Interviewer: This site, on a PRD domain-containing protein from Lactococcus, mixes greasy side chains with charged ones and exposed loop backbone. How does a binder cover the first without leaving the polar groups short of partners?

The target sequence is: MNTVEKCIQEQVVSGDIEALKALVSEIEQVFARENLTASELQWKVMINHFDAVIARQLSGEKLPEMDSSLFADLSEQSMQLAREVAGSIKVIEESEIFLIAVHMENVLGNIN

The starting minibinder, 65 residues long, is: MTREEFLELARRLLEKAKRDGNKYTKEELIVIILGQLYKNFPGIPDEKMEEYYDEFSKLIDEVIG

The predicted pose of the binder on its target:
């Protein structure tokens, strides 16, 4: 069982397990394309967050609008990756995209 | 920045959110703080990151409720 499969198996799913697996597979493809490798902890945190994103998609609940100044220092690449990942599941809300971009920035930081 | 300086920064962020009538969920606050942690401590080992994650959760409960 690889790292991602282990993290999904350990996740207490509140959304949709099949949608979560599909999203994680898409993120793995993006990471492979960009030559990025996320740690086990980074995957656990991302997977927990993405389960919540999917749960909000299902319920129709929306995050409140975020203070964009909290995210002013996120790189352009982090935002581009976040928009791509969000777009794959038709998430257009900027609040969701900012939070996804934090994860992308964290994974990009693994490059020395 | 030291660990203590970072936790003080995180506390100030949470106290500001509380003063402004906090509209963020705990999940959102954790991710916001993680974003700030990464900028101040790039390359933190996973074991340390896990400890910070637990500390953020506790700090949020303390400040926001």
């Amino acid at each position: 069982m690889n790292t991602v499969e282990k993290c999904i198996q350990e996740q207490v799913v509140s959304g949709d397990i099949e949608a979560l697996k599909a999203l994680v597979s898409e993120i793995e493809q993006v990471f492979a394309r960009e030559n990025l490798t996320a740690s086990e902890l980074q995957w656990k945190v991302m997977i927990n967050h993405f389960d919540a994103v999917i749960a909000r998609q299902l319920s129709g609940e929306k995050l409140p609008e975020m203070d964009s100044s909290l995210f002013a220092d996120l790189s352009e690449q982090s935002m581009q990756l976040a928009r791509e990942v969000a777009g794959s599941i038709k998430v257009i809300e900027e609040s969701e995209i900012f939070l996804i971009a934090v994860h992308m920035e964290n994974v990009l930081g693994n490059i020395n | 920045m030291t660990r203590e300086e970072f936790l003080e920064l995180a506390r100030r962020l949470l106290e500001k959110a509380k003063r402004d009538g906090n509209k963020y969920t705990k999940e959102e606050l954790i991710v916001i703080i993680l974003g700030q942690l990464y900028k101040n401590f790039p390359g933190i080992p996973d074991e340390k990151m896990e400890e910070y994650y637990d500390e953020f959760s506790k700090l949020i409960d303390e400040v926001i409720g």

Designer: We can compare variants, each made from the current lead, the best design so far. Every structure and outcome here is computed, and none comes from a binding measurement. At the start, the binder's second helix lies against target Val45, Leu99 and Val102, the loop before it meets target Pro64 and Met66, and its third helix reaches target Ser39 and Val45.

Interviewer: The opening round makes the substitution V31F in the binder's second helix. What happens?

Designer: It ranks lower. Binder Val31 rests against target Leu99 and Val102, and with phenylalanine there the binder cannot be placed reliably. The ring is probably too bulky for the space.

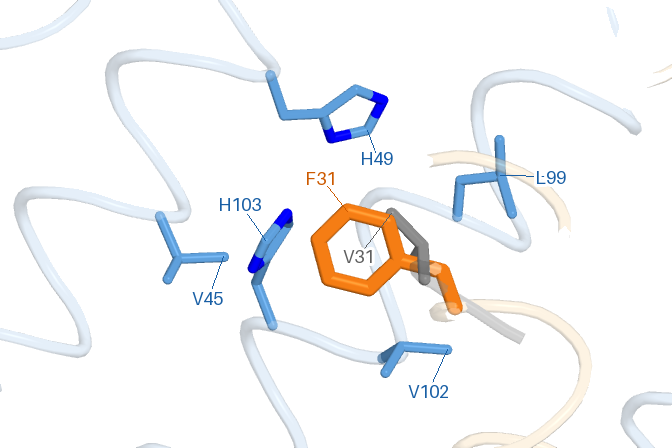
V31F near target Val45, His49, Leu99, Val102 and His103, with the old side chain gray, the new one orange and target residues blue. In every panel, a dashed line is a polar contact in that particular model; some don't hold up in repeat predictions, and the text doesn't count them.

Interviewer: And K39V, further along that helix?

Designer: It is predicted to be harmless, and the starting design stays. Valine touches target Asp73 as lysine does, so the positive charge seems dispensable. Elsewhere, binder Tyr38 gains target Val102 while binder Glu28 loses target Leu99.

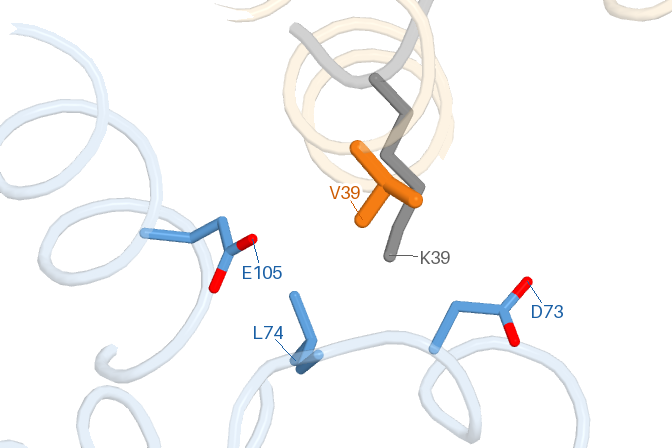
K39V beside target Asp73, Leu74 and Glu105.

Interviewer: What about L34P, Y38F and D46A together?

Designer: They come out behind in the prediction. In the current lead, Leu34 touches target Val45, Tyr38 lies on target Glu105, Asn106 and Gly109, and Asp46 hydrogen-bonds to target Ser39. The variant has no dependable bound arrangement. Proline may disrupt the second helix, but its effect is not isolated.

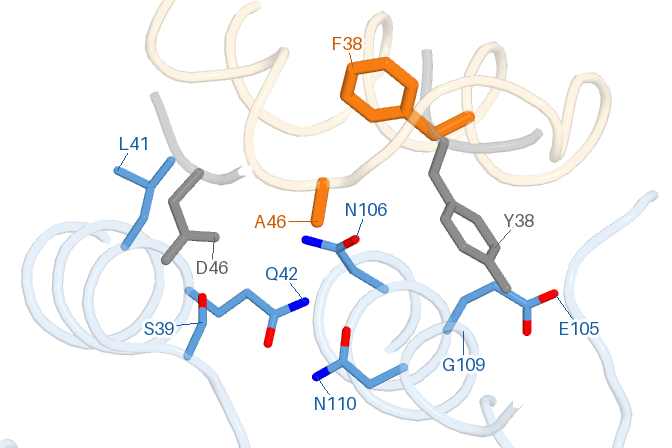
Y38F and D46A, laid onto the earlier design's pose, near target Ser39, Glu105 and Asn106.

Interviewer: How do K23E, Q36S and Y53R fare?

Designer: The set is predicted to be harmful. Beforehand, binder Lys23 meets target Pro64, binder Gln36 grazes target Leu70, and binder Tyr53 covers target Val45. Afterwards the binder's placement is uncertain. Charged arginine may suit that nonpolar valine poorly, though any of the substitutions could contribute.

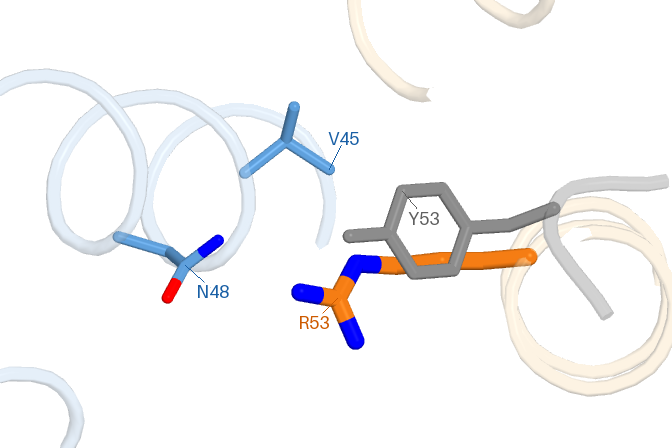
Y53R near target Val45 and Asn48.

Interviewer: What does E28D do in the second helix?

Designer: It ranks far higher and becomes the current lead. Binder Glu28 touches target Leu63 and Leu99; aspartate keeps the Leu99 contact and forms a salt bridge with target Arg56. Binder Leu34 also gains target Val102, and binder Tyr53 gains target Leu41. Aspartate is one methylene shorter, which may let it pair charges while the helix sits more comfortably.

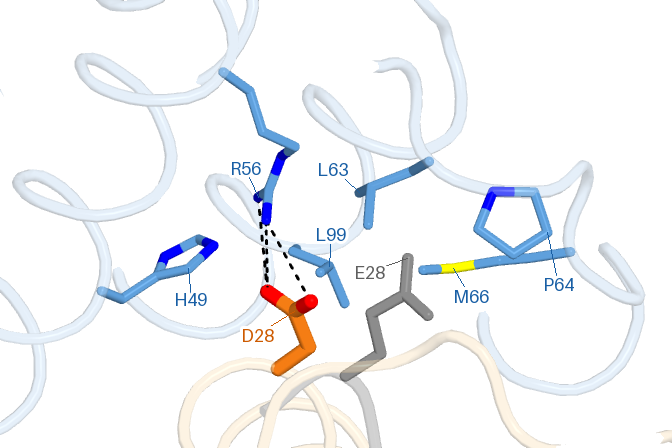
E28D among target Arg56, Leu63 and Leu99.

Interviewer: And N22K, in the loop before that helix?

Designer: This is predicted to be helpful and is carried forward. Binder Asn22 has no lasting partner, whereas lysine lies against target Pro64 and hydrogen-bonds to the backbone of target Glu65. Binder Tyr24 bonds to that backbone too, and binder Asp28 and Ile32 pick up target Leu63 and Met66, respectively. Lysine's reach plausibly helps fasten the two loops together.

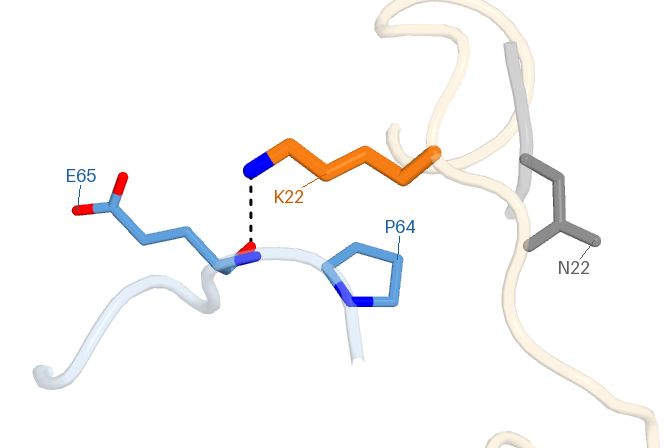
N22K beside target Pro64 and Glu65.

Interviewer: With that lysine present, what does D28E show?

Designer: Going back to glutamate ranks lower, so binder Asp28 stays. Here either acid pairs with target Arg56 and touches target Leu63 and Leu99, so the salt bridge alone cannot explain the preference. However, binder Lys22 loses target Pro64, and binder Tyr24 loses target Leu63 and its bond to target Glu65. The longer side chain may shift the binder away from the target loop, despite new contacts with target Val45 and Gln42.

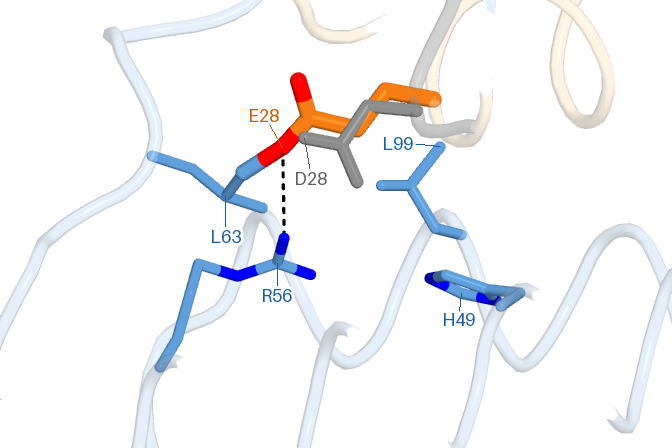
D28E with target His49, Arg56, Leu63 and Leu99.

Interviewer: How does V31W turn out?

Designer: It comes out far behind in the prediction. Binder Val31 now nestles among target His49, Leu99, Val102 and His103, and tryptophan yields no trustworthy complex. As with phenylalanine, the likely cause is a large ring in a small hollow.

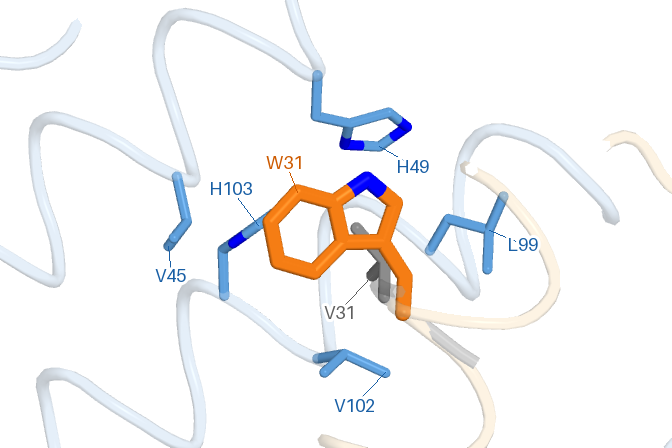
V31W among target His49, Leu99, Val102 and His103.

Interviewer: What about E27Q, early in the second helix?

Designer: The ranking hardly moves, and binder Glu27 stays. Acid and amide both touch target Asn48, suggesting that this contact needs no charge. Binder Tyr38 picks up target Gly109 without evident benefit.

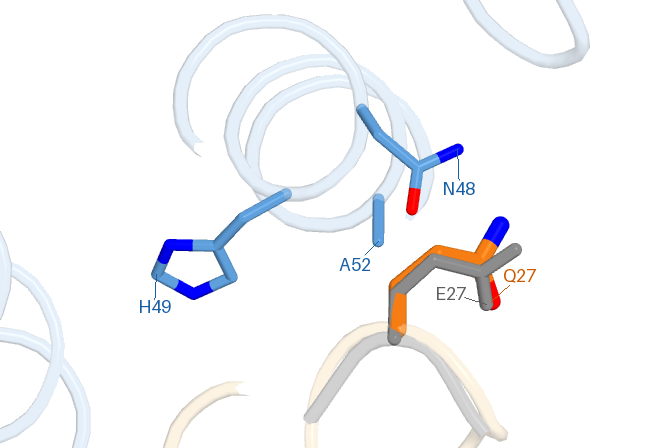
E27Q near target Asn48, His49 and Ala52.

Interviewer: And Y38L, toward the other end of that helix?

Designer: Leucine comes out ahead in the prediction and joins the current lead. It touches target Glu105 and Asn106 just as tyrosine does, so the contacts do not explain the gain. Its smaller size or stronger preference for helices might matter.

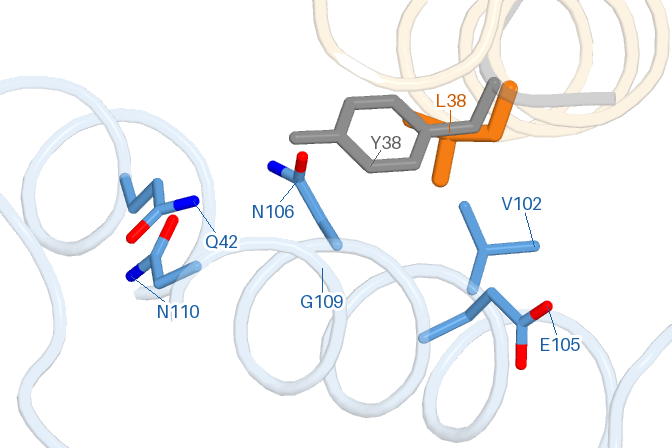
Y38L near target Val102, Glu105 and Asn106.

Interviewer: What happens with K39N?

Designer: It ranks about level and is not kept. Binder Lys39 by now forms a salt bridge with target Asp73, while asparagine merely touches that residue. Together with the valine result, this suggests the charge pair adds little, perhaps because water competes for both partners.

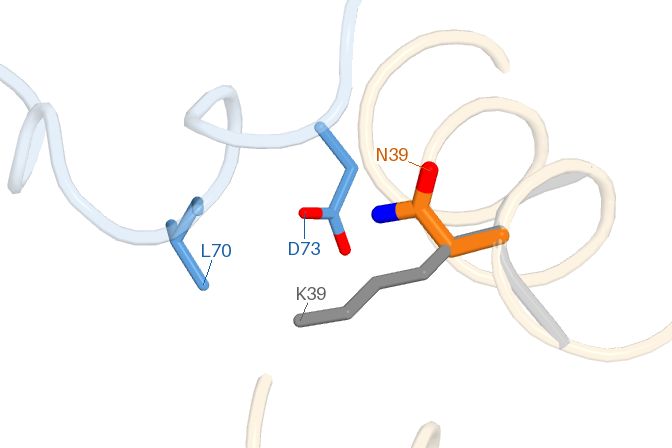
K39N beside target Leu70 and Asp73.

Interviewer: And D46N, in the third helix?

Designer: That is predicted to be harmless, leaving the current lead unchanged. Binder Asp46 hydrogen-bonds to target Ser39, whereas asparagine only brushes target Asn110. The bond appears to be expendable.

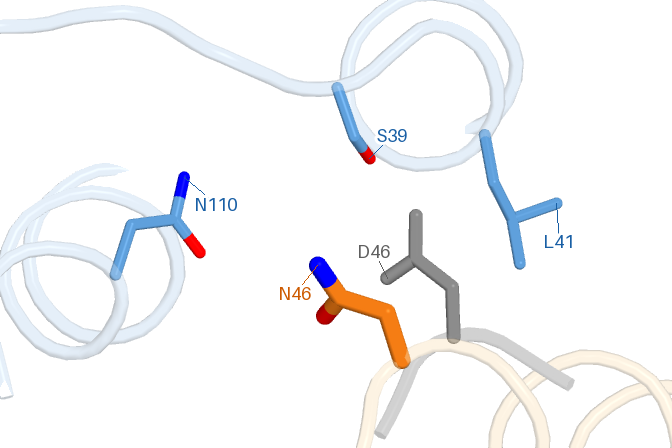
D46N near target Ser39, Leu41 and Asn110.

Interviewer: This round combines K22I, V31F and Q36F. How does it do?

Designer: It ranks far lower, and no reliable docking emerges. Isoleucine cannot reproduce the side-chain bond from binder Lys22 to the backbone of target Glu65, nor phenylalanine the one from binder Gln36 to the backbone of target Leu70. V31F is already unfavorable alone in the starting design, but the blame here cannot be divided.

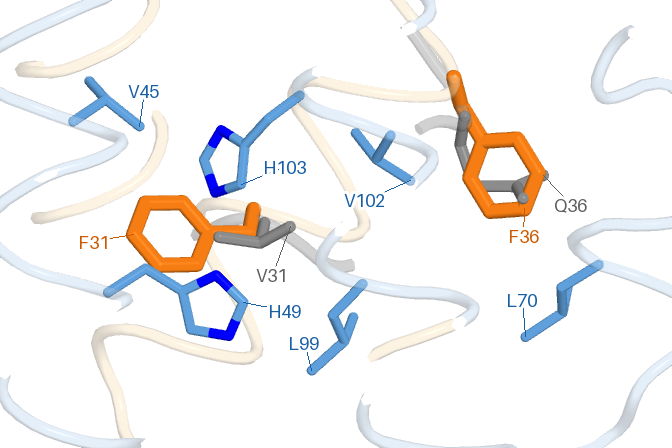
V31F and Q36F with target His49, Leu70, Leu99 and Val102.

Interviewer: What does Y24F do in the binder's loop?

Designer: The prediction is essentially a tie, so binder Tyr24 remains. Phenylalanine lacks the hydroxyl and loses the bond to the backbone of target Glu65, yet still covers target Leu63, Pro64 and Met66. The ring seems to do most of the work.

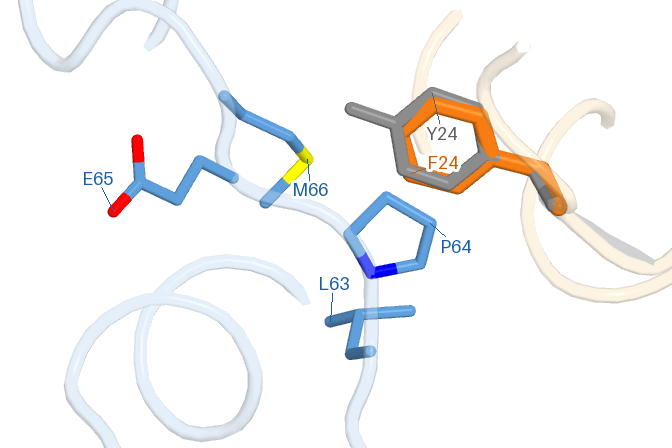
Y24F against target Leu63, Pro64, Glu65 and Met66.

Interviewer: How about E27Y, V31M and L38T?

Designer: Together they are predicted to be very harmful. Binder Tyr27 touches target His49 as well as Asn48, and binder Met31 keeps valine's partners. Binder Thr38 trades leucine's packing against target Glu105 and Asn106 for a hydrogen bond to the latter. Crowding at position 31 or lost packing at 38 could be responsible, but the contacts do not settle it.

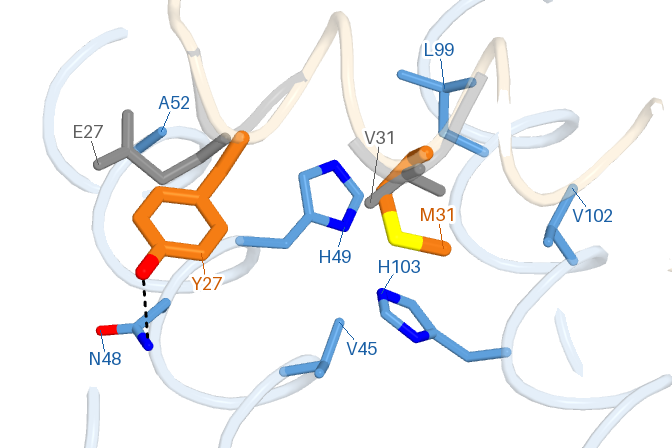
V31M and E27Y near target Asn48, His49, Leu99 and Val102.

Interviewer: And L13I, D20E and Y53L?

Designer: This variant ranks higher and becomes the current lead. In the binder's first helix, Ile13 settles against target Leu70, which leucine only skims, while position 20 still has no regular partner. In the third helix, binder Leu53 keeps target Leu41 but gives up target Val45. Binder Met49 gains target Leu41 and Asn106, and binder Asp28 gains target Leu99. Better nonpolar fit is a reasonable guess, though no single substitution can take the credit.

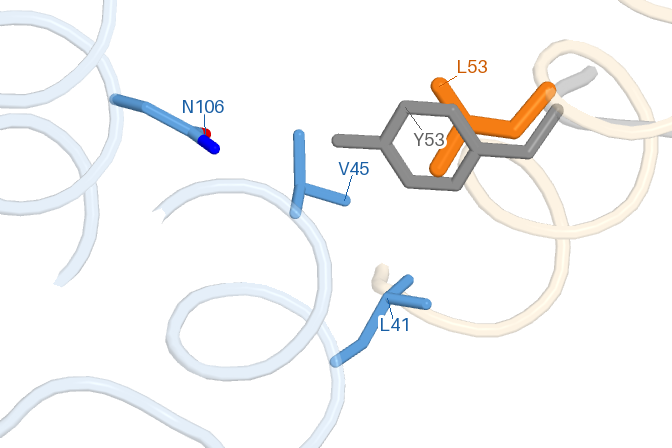
Y53L near target Leu41, Val45 and Asn106.

Interviewer: What is the result for L38K?

Designer: Lysine comes out behind in the prediction. It keeps leucine's contact with target Asn106 but loses target Glu105, despite their opposite charges. Binder Ile13 also loses target Leu70, and binder Met49 loses target Asn106. This spot apparently rewards nonpolar packing over charge.

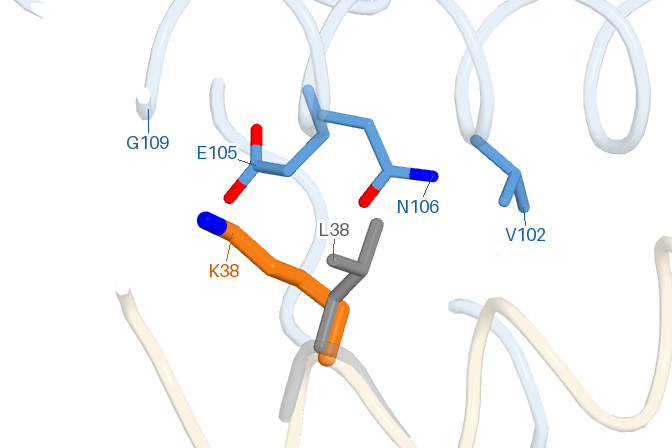
L38K beside target Val102, Glu105 and Asn106.

Interviewer: What about I32M, E50Q and L53I?

Designer: They are predicted to be harmless, but are not carried forward. Binder Met32 keeps isoleucine's contact with target Met66 and adds target Leu70. Binder positions 50 and 53 touch target Leu41 before and after. These conservative exchanges seem to preserve the fit.

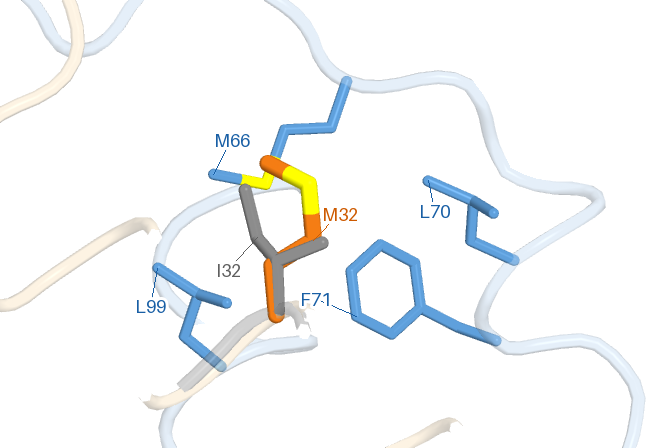
I32M among target Met66, Leu70, Phe71 and Leu99.

Interviewer: And M49Q, Y52K and S57D, all in the third helix?

Designer: They come out far behind in the prediction. Binder Gln49 still touches target Leu41, but hydrogen-bonds to target Asn106 where methionine packs against it. Binder positions 52 and 57 have no persistent target contact either way. Further off, binder Ile13 loses target Leu70, and binder Lys22 and Tyr24 lose their bonds to target Glu65, although binder Ala17 and Glu20 now reach that target loop. The more polar helix may alter the binder's own packing, but the cause is not isolated.

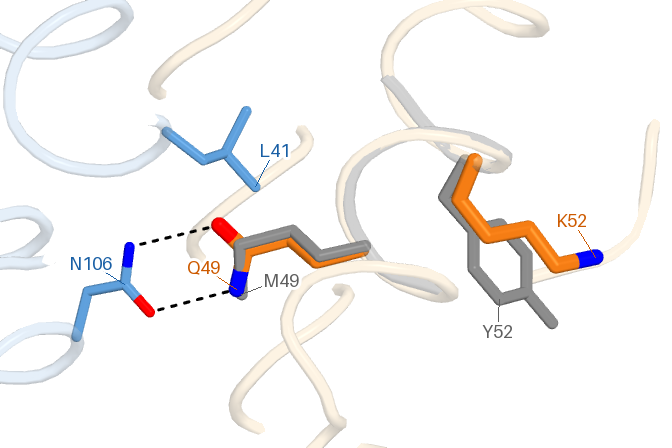
M49Q and Y52K with target Leu41 and Asn106.

Interviewer: Which design is best overall?

Designer: The one carrying L13I, D20E, N22K, E28D, Y38L and Y53L. It ranks far higher than the start, and its interface is predicted with confidence.

Its sequence is: MTREEFLELARRILEKAKREGKKYTKEDLIVIILGQLLKNFPGIPDEKMEEYLDEFSKLIDEVIG

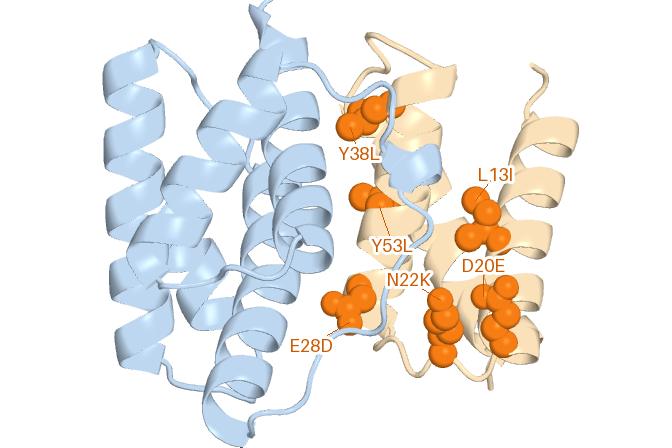
The whole final complex, with the target pale blue, the binder pale orange and side chains that differ from the start as orange spheres.

Interviewer: So what does this target want from a binder?

Designer: The predictions favor a helix with compact side chains at the center of the interface. That means aspartate over glutamate at binder position 28, facing target Arg56, and valine at 31, among target His49, Leu99, Val102 and His103. At binder position 38 they prefer leucine to tyrosine or lysine, against target Glu105 and Asn106.

On one flank, they favor binder Lys22 and an aromatic ring at 24 along the target loop from Leu63 to Met66. On the other, binder Met49 and Leu53 cover target Leu41, though their support, like that for binder Ile13 on target Leu70, comes only from combined substitutions. The charges at binder positions 27, 39 and 46 each look optional.

The clearest thing to avoid is an aromatic ring at binder position 31. More tentatively, the predictions also discourage proline within the second helix and making the third helix more polar at positions 49, 52 and 57 together.